# Reading a minibinder's interface with an FMN reductase

The target is the NADPH-dependent FMN reductase from Thiomicrospira: MKFVGISGSLRAASTNTALLRATQELLPEGVTMEMVTLNALPMLNPDDLANGFPDLVNQLAAQAKAADALILATPEYNYSISAALKNYIDWLSIHPDAPFKHKPIAIMSSSPGIFGGARAQYHLRQMFIYADAKVLNGPEIMVGLSGEKITEQGELVDAASRDLIAQQMQALAKLAS

The starting design is a 72-residue minibinder: SMSYREEVEEWLRENGYEGNPKIRRMAQILLDNAPPGKSPEARAKFDEYFEEFKDIVEEIAELEADDEEDSQ

Predicted structure:
Amino acid sequence: MKFVGISGSLRAASTNTALLRATQELLPEGVTMEMVTLNALPMLNPDDLANGFPDLVNQLAAQAKAADALILATPEYNYSISAALKNYIDWLSIHPDAPFKHKPIAIMSSSPGIFGGARAQYHLRQMFIYADAKVLNGPEIMVGLSGEKITEQGELVDAASRDLIAQQMQALAKLAS
Amino acid sequence: SMSYREEVEEWLRENGYEGNPKIRRMAQILLDNAPPGKSPEARAKFDEYFEEFKDIVEEIAELEADDEEDSQ
């Protein structure tokens, strides 16, 4: 069983990328996860489709289509998801492979605030209603006060957060099976 | 004077959210992070968190209303 984890953060030291690194350690037996960053993805411009989809978009769509489940880690910028993650969703939502349809998806976030990116998560859930994705309802992974829970080296050390991620990965594997 | 917990529970009752599991989870986060003490600084920080909590509840309520409408 193969998962794909997408970081909505472009910066190398992102606490949201750190959540995906921790997830690698907390997967059920027989499950692997490939991490994806969005640094090379151009901004969606429909004028570019005159020459077909960019190679990277085709690669990302095929990867997402082949995955048994997706894991989306997002920061909360302006009460919503990052522009980078929205751009990924927008590109793949118009791709003919329809990689989100019936796709099992887990959502996680971290932030310095006490609510751990809750607004971004509820915005993100709305973005998958039309795509008919299977977004996992719980457990919700909202890691607040991230400066206390994630080290400068990008390690999630908070035992409660790690336990919830392990539970979410078990639930996602069940949904994908 | 009312405790932070009493204020939050009263607000939940007044707005009809007492039985909503997502909203109650957010309320628990608010209360778990309430600043200790009764200083004006502690109160101001709690009020800031409480306003953020109310914004989040509005998002949850809008999402659940859309789901309910689609179920009709």
């Amino acid at each position: 069983m193969k998962f794909v984890g997408i970081s909505g953060s472009l910066r190398a030291a992102s606490t949201n990328t750190a959540l995906l690194r921790a997830t690698q350690e907390l997967l059920p037996e027989g499950v692997t996860m490939e991490m994806v960053t969005l640094n090379a993805l151009p901004m969606l411009n429909p004028d570019d489709l005159a020459n077909g989809f960019p190679d990277l978009v085709n690669q990302l769509a095929a990867q997402a289509k082949a995955a048994d489940a997706l894991i989306l880690a997002t920061p909360e910028y302006n009460y919503s998801i990052s522009a980078a993650l929205k751009n990924y969703i927008d590109w793949l939502s118009i791709h003919p492979d329809a990689p989100f349809k019936h796709k099992p998806i887990a959502i996680m976030s971290s932030s310095p605030g006490i609510f751990g990116g809750a607004r971004a998560q509820y915005h993100l859930r709305q973005m998958f209603i039309y795509a008919d994705a299977k977004v996992l309802n719980g457990p919700e992974i909202m890691v607040g006060l991230s400066g206390e829970k994630i080290t400068e080296q990008g390690e999630l050390v908070d035992a409660a957060s790690r336990d919830l991620i392990a539970q979410q990965m078990q639930a996602l594997a069940k949904l994908a099976s | 004077s009312m405790s932070y917990r009493e204020e939050v529970e009263e607000w939940l009752r007044e707005n009809g959210y007492e039985g909503n599991p997502k909203i109650r989870r957010m309320a628990q986060i608010l209360l778990d992070n309430a600043p200790p003490g009764k200083s004006p600084e502690a109160r101001a920080k709690f009020d800031e968190y409480f306003e953020e909590f109310k914004d989040i509840v509005e998002e949850i309520a809008e999402l659940e209303a859309d789901d309910e409408e689609d179920s009709q």

The target site combines a helical stretch, including Ala118, Arg119, Tyr122, His123 and Gln126, with loop residues such as Ile114, Phe115 and Glu140, and Met142 on a strand. Below, residues numbered up to 72 are the binder's, and all higher numbers are the target's.

Every structure and binding effect here is computed, not measured. Each mutant is built from the best design so far, the incumbent, and compared with it.

## Around Phe115 and Tyr122

Problem: Binder Ile29 rests on target Phe115, and Leu63 on Gln126. With I29M+L63A, would you expect a stronger or weaker binder?

Solution: Much weaker, by prediction, with no reliable binding pose. Either edit may disturb the packing, and the start remains the incumbent.

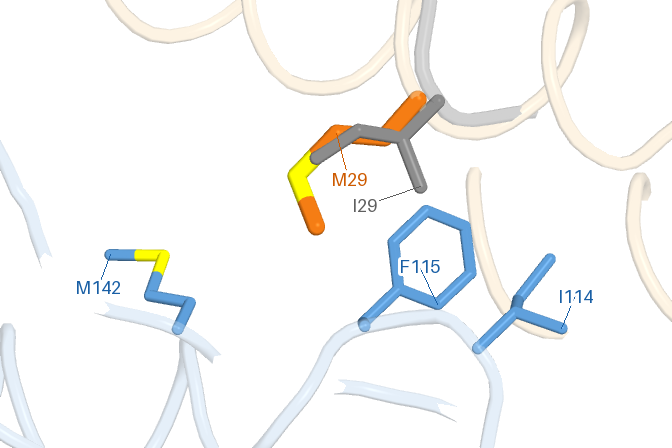
I29M, with the old side chain gray, the new one orange, and target Ile114, Phe115 and Met142 blue. Here and below, any dashes link polar atoms that lie close in one sampled model; the discussion ignores those that don't recur across predictions.

Problem: Met26 grazes Phe115, Ala118, Tyr122, Glu140 and Met142, while Asp67 brushes Ile129. Is M26F+D67E predicted to outperform the incumbent?

Solution: Yes, and both edits carry forward. Phe26 settles against Phe115, Ala118, Tyr122 and Met142, while Glu67 finds no lasting contact. The ring probably fills this hydrophobic patch better, though neither edit is tested alone.

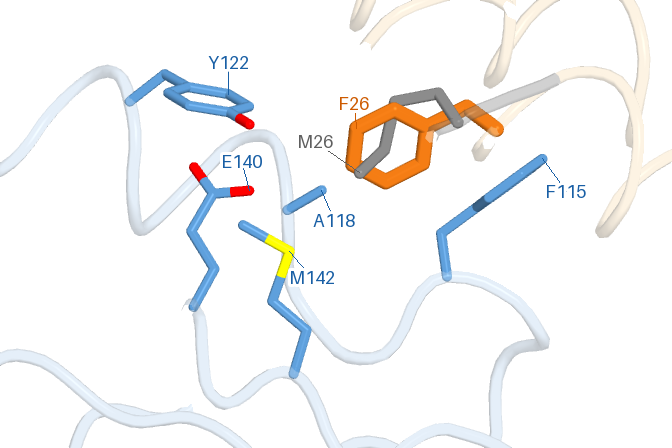
M26F among target Phe115, Ala118, Tyr122 and Met142.

Problem: Asn33 lies against Ile114, and Leu63 against Tyr122 and Gln126. Does N33Y+L63E impair predicted binding?

Solution: Yes. Tyr33 adds hydrogen bonds to Lys149 and the Gly144 backbone, but the pose shifts, Glu63 has no stable partner and Phe26 leaves Met142. The lost packing may outweigh the new bonds.

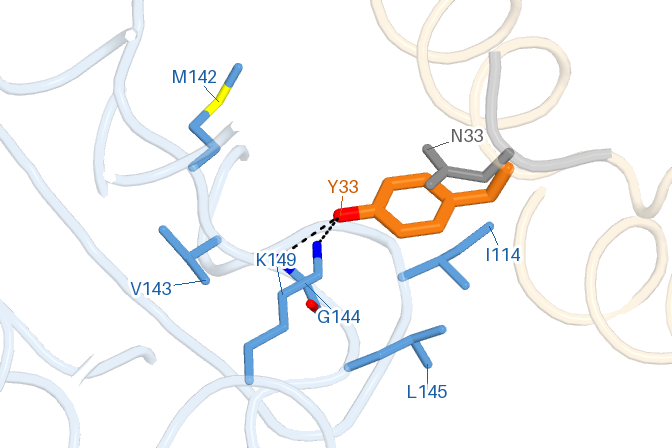
N33Y near target Ile114, Gly144 and Lys149, with the old binder laid onto the new pose.

Problem: Lys22 forms a salt bridge with Glu140, and Asp66 has no regular target partner. Is it correct that K22R+D66A beats the incumbent in modelled binding?

Solution: Correct, and it becomes the incumbent. Arg22 keeps the bridge and reaches Tyr122, despite positive Arg125 nearby. Ala66 grazes Ile129, Asp70 packs there, and Arg25 gains a hydrogen bond to Glu140's backbone. Either edit could be responsible.

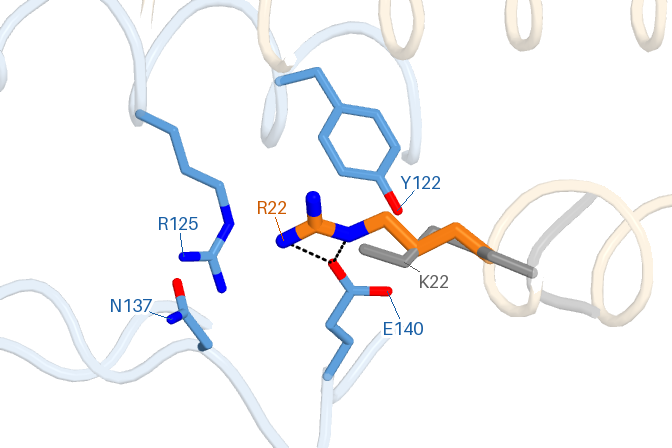
K22R with target Tyr122, Arg125 and Glu140.

## The salt bridges and their neighbours

Problem: Glu52 touches Phe115 and pairs with Arg119, close to negative Glu76, while Ile60 meets Tyr122. Does E52D+I60L leave predicted binding unchanged?

Solution: No, it goes down. Both replacements keep their packing partners and the bridge survives, but Arg22, Glu59 and Asp70 lose packing. Small changes in shape may spread along the interface.

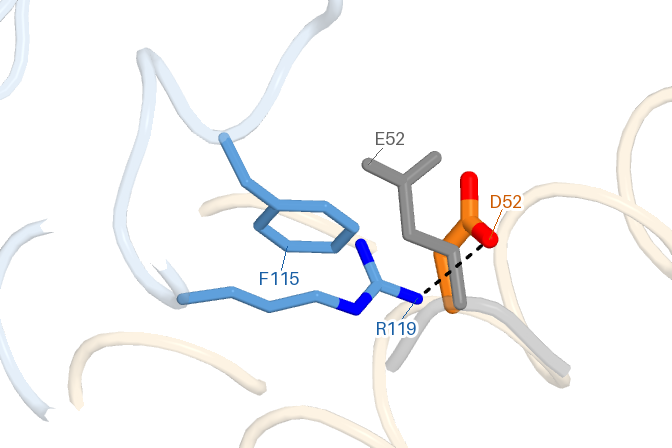
E52D beside target Phe115 and Arg119.

Problem: Arg25 holds Glu140 by a salt bridge and a backbone hydrogen bond, and Phe53 leans on Phe115. Would you expect R25L+F53D to bind more strongly or more weakly?

Solution: Far more weakly in the model, which cannot place the binder reliably. Removing a charge pair and putting a carboxylate beside an aromatic ring could both be costly.

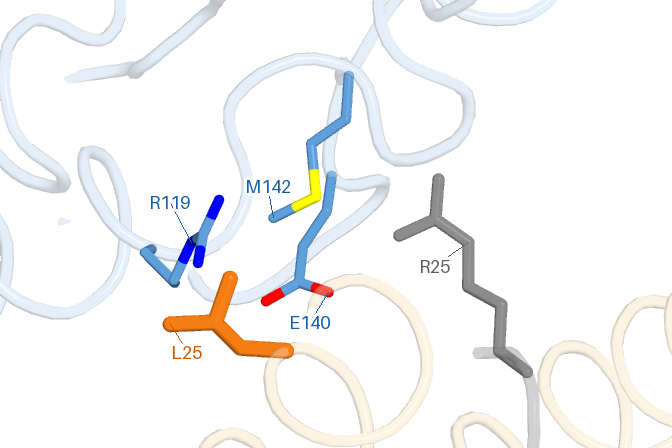
R25L near target Glu140 and Met142, with the mutant laid onto the earlier pose.

Problem: Ile29 contacts Ile114 and Phe115, while Leu63 spans Tyr122, Arg125 and Gln126. Does I29V+L63S outperform the incumbent in computed binding?

Solution: No, it falls far short. Val29 retains only Phe115, and Ser63 only Tyr122. The shorter side chains seem unable to cover the same surface.

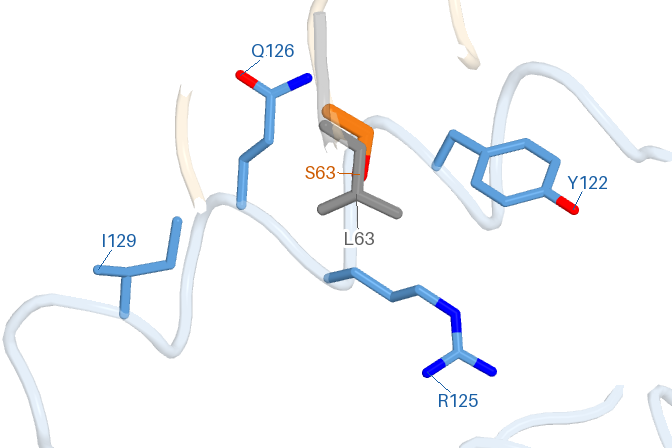
L63S facing target Tyr122, Arg125 and Gln126.

Problem: Glu52 bridges to Arg119 and, like Phe53, touches Phe115. Does E52W+F53M impair modelled binding?

Solution: Yes. Trp52 lies against Gly113, Phe115 and Arg119, and Met53 still meets Phe115, but the salt bridge is gone. Extra bulk may be a poor substitute for that charge pair, or the Phe53 ring may be missed.

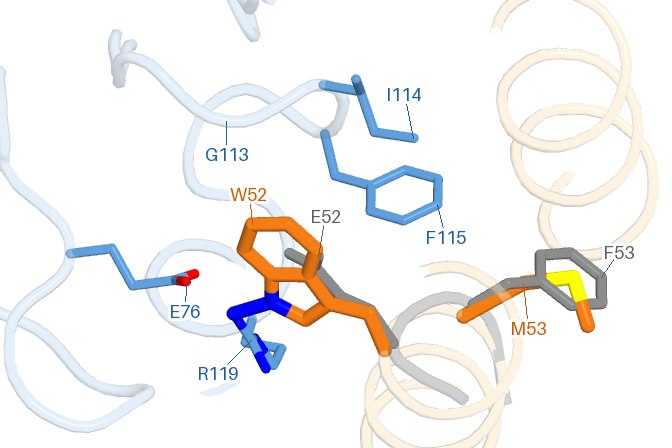
E52W+F53M around target Gly113, Phe115 and Arg119.

Problem: Arg25 grips Glu140, and Phe53 sits against Phe115. Is it correct that R25M+F53Y is predicted to beat the incumbent?

Solution: Incorrect; it does far worse. Tyr53 maintains the Phe115 contact, but Met25 hardly reaches Glu140, and Ile29 slips off Ile114. Losing arginine's polar bonds is a likely cause, although the added hydroxyl may contribute.

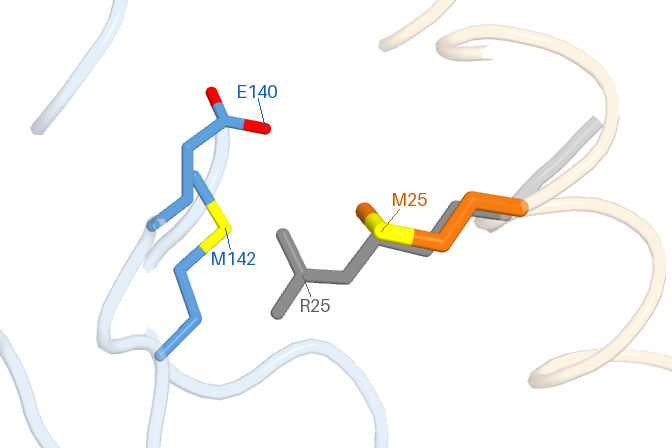
R25M beside target Glu140 and Met142.

## Along the binder's second and third helices

Problem: Tyr49 rests on Ile114, and Glu62 skims Gln126. Does Y49H+E62S leave predicted binding unchanged?

Solution: Yes, essentially, so the incumbent stays. His49 still meets Ile114 and Ser62 skims Gln126, suggesting some tolerance at both positions.

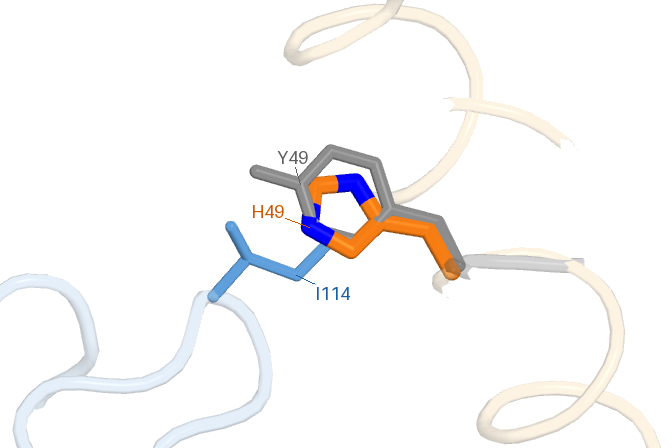
Y49H next to target Ile114.

Problem: Glu59 touches and hydrogen-bonds to His123, while Leu63 covers Tyr122, Arg125 and Gln126. Would you expect E59D+L63E to give a stronger or weaker binder?

Solution: The prediction is much weaker, without a dependable pose. Aspartate may be too short for the hydrogen bond, and glutamate brings charge to a place where leucine packs.

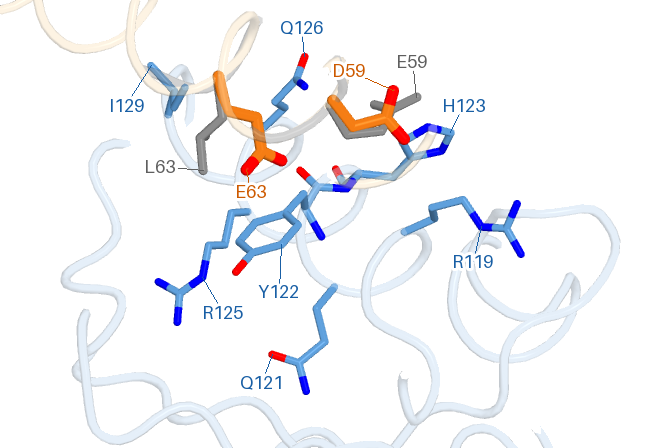
E59D+L63E near target Tyr122, His123 and Gln126, with the mutant laid onto the earlier pose.

Problem: Ile29 meets Ile114 and Phe115, and Ile56 nestles among Phe115, Ala118 and Arg119. Is I29G+I56M expected to outperform the incumbent?

Solution: No, it underperforms badly, and its placement is uncertain. Glycine removes a side chain and tends to destabilize helices, which could be explanation enough. The effect of Met56 cannot be separated out.

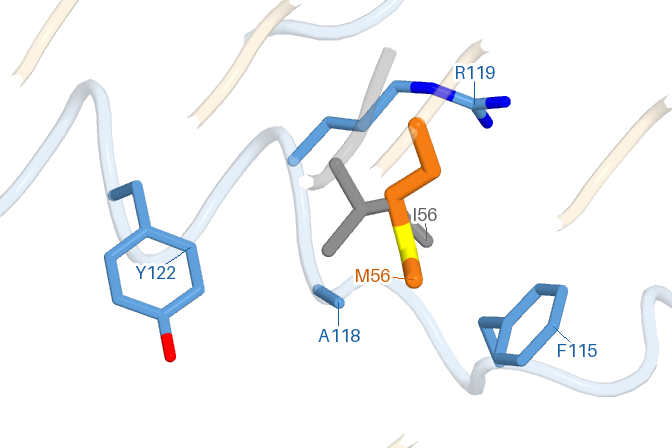
I56M among target Phe115, Ala118 and Arg119.

Problem: Phe26 sits among Phe115, Ala118, Tyr122 and Met142, and Leu63 lies across Tyr122, Arg125 and Gln126. Does F26Y+L63E impair predicted binding?

Solution: Yes, severely, and no trustworthy pose emerges. Both edits add polarity where nonpolar side chains seem to fit. L63E also appears in other losing mutants, so tyrosine's share is unclear.

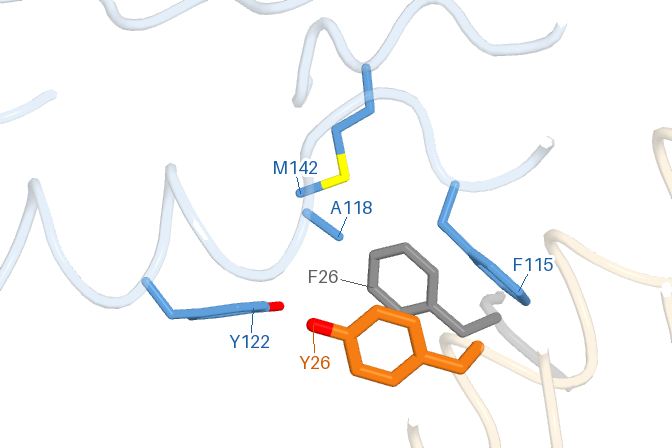
F26Y with target Phe115, Ala118, Tyr122 and Met142.

## From His123 to Glu140

Problem: Arg22 pairs with Glu140 and touches Tyr122 near Arg125, while Glu59 hydrogen-bonds to His123. Is it correct that R22K+E59T outperforms the incumbent in computed binding?

Solution: Correct, and both edits are kept. The restored Lys22 holds the bridge, giving up Tyr122 but avoiding Arg125. Thr59 packs against Tyr122 and His123. Compact packing, reduced repulsion or both may outweigh the hydrogen bonds lost at positions 25 and 59.

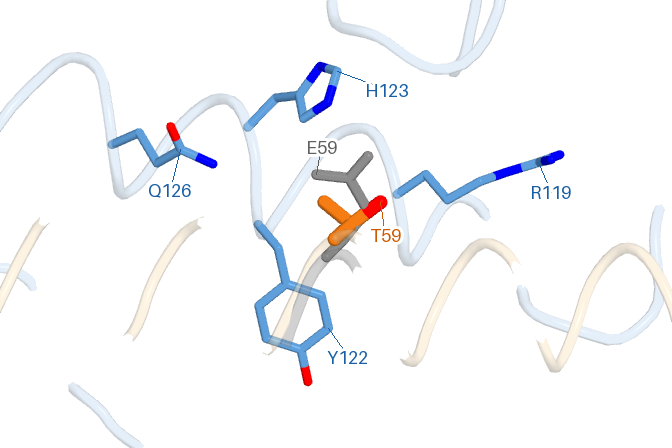
E59T beside target Tyr122 and His123.

Problem: Arg25 bridges to Glu140, and Ala66 lightly brushes Gln126 and Ile129. Does R25I+A66I leave modelled binding unchanged?

Solution: No, it drops sharply. Ile25 makes no persistent contact, Ile66 only grazes Ile129, and Thr59 loses His123. The mutant appears to surrender a salt bridge for little in return.

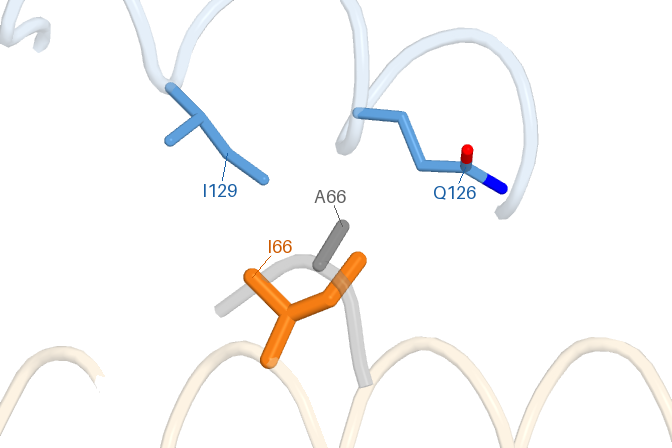
A66I near target Gln126 and Ile129.

Problem: Thr59 fits against Tyr122 and His123, while Ala66 just reaches Gln126 and Ile129. Would you predict stronger or weaker binding for T59Y+A66Y?

Solution: Much weaker, according to the model, which finds no convincing pose. One or both rings may be too large for the space available.

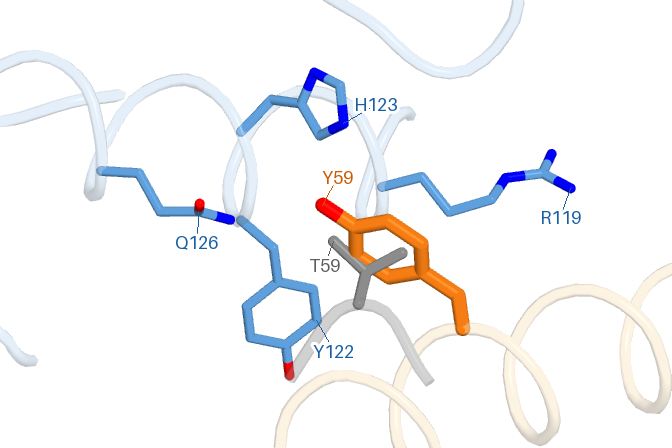
T59Y with target Arg119, Tyr122, His123 and Gln126.

Problem: Lys22 pairs with Glu140, and Phe26 contacts Phe115, Ala118, Tyr122 and Met142. Is K22V+F26M predicted to outperform the incumbent?

Solution: No, it does far worse. Val22 touches Tyr122 but cannot form a salt bridge, and Met26 keeps only Met142. Ile29 and Thr59 also lose contacts, suggesting a generally looser fit.

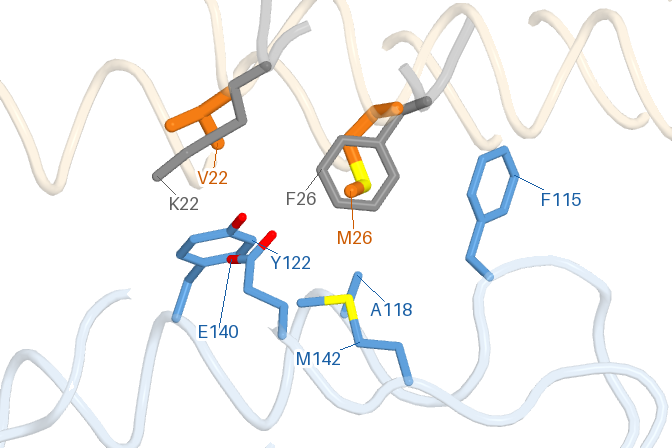
K22V+F26M facing target Phe115, Tyr122, Glu140 and Met142.

Problem: Arg25 pairs with Glu140, next to Phe26 in its hydrophobic patch. Does R25Y+F26M impair computed binding?

Solution: Yes. Tyr25 scarcely meets Glu140, Lys22 loses its bridge too, and Met26 holds only Met142. New packing by Leu30 on Phe115 and Ile56 on Tyr122 apparently cannot make up the difference.

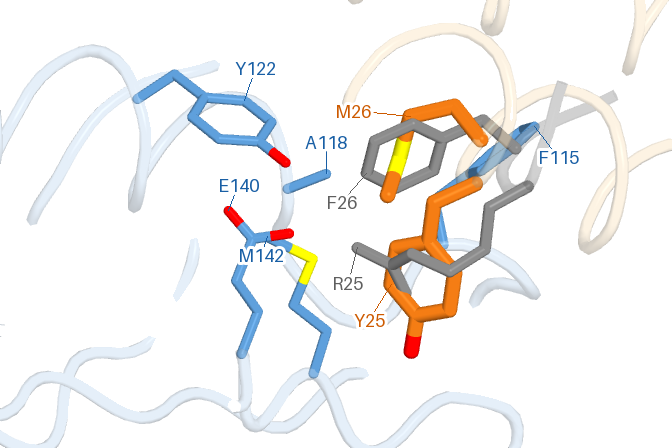
R25Y+F26M facing target Phe115, Tyr122, Glu140 and Met142.

## The whole interface

The best design overall carries M26F+E59T+D66A+D67E. It is predicted to bind far better than the start, with a confidently modelled interface.

Its sequence is: SMSYREEVEEWLRENGYEGNPKIRRFAQILLDNAPPGKSPEARAKFDEYFEEFKDIVETIAELEAAEEEDSQ

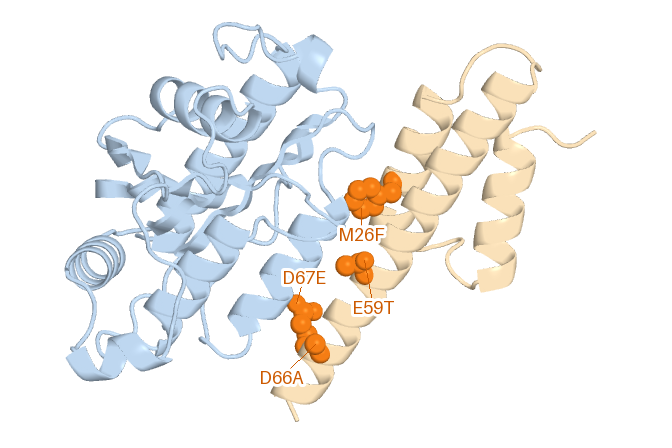
The final complex, with the target pale blue, the binder pale orange and side chains that differ from the start as orange spheres.

Because the edits come in pairs, preferences at single positions are inferences. The predictions favor a hydrophobic centre around target Phe115, made of binder Phe26, Ile29, Phe53 and Ile56. Beside it, they favor compact Thr59 against Tyr122 and His123, with nonpolar Ile60 and Leu63 also covering Tyr122.

Around that centre, they favor complementary charges: binder Lys22 and Arg25 for target Glu140, and binder Glu52 and Asp55 for target Arg119. Arginine also serves at 22, and positions 49 and 62 appear tolerant. Near the binder's end, Ala66 stays small while Glu67 and Asp70 lie against target Ile129.

The predictions argue against removing the positive charge at 22 or 25, replacing Phe26 or Ile29, shrinking or charging Leu63, and placing bulky rings at 59 and 66 together.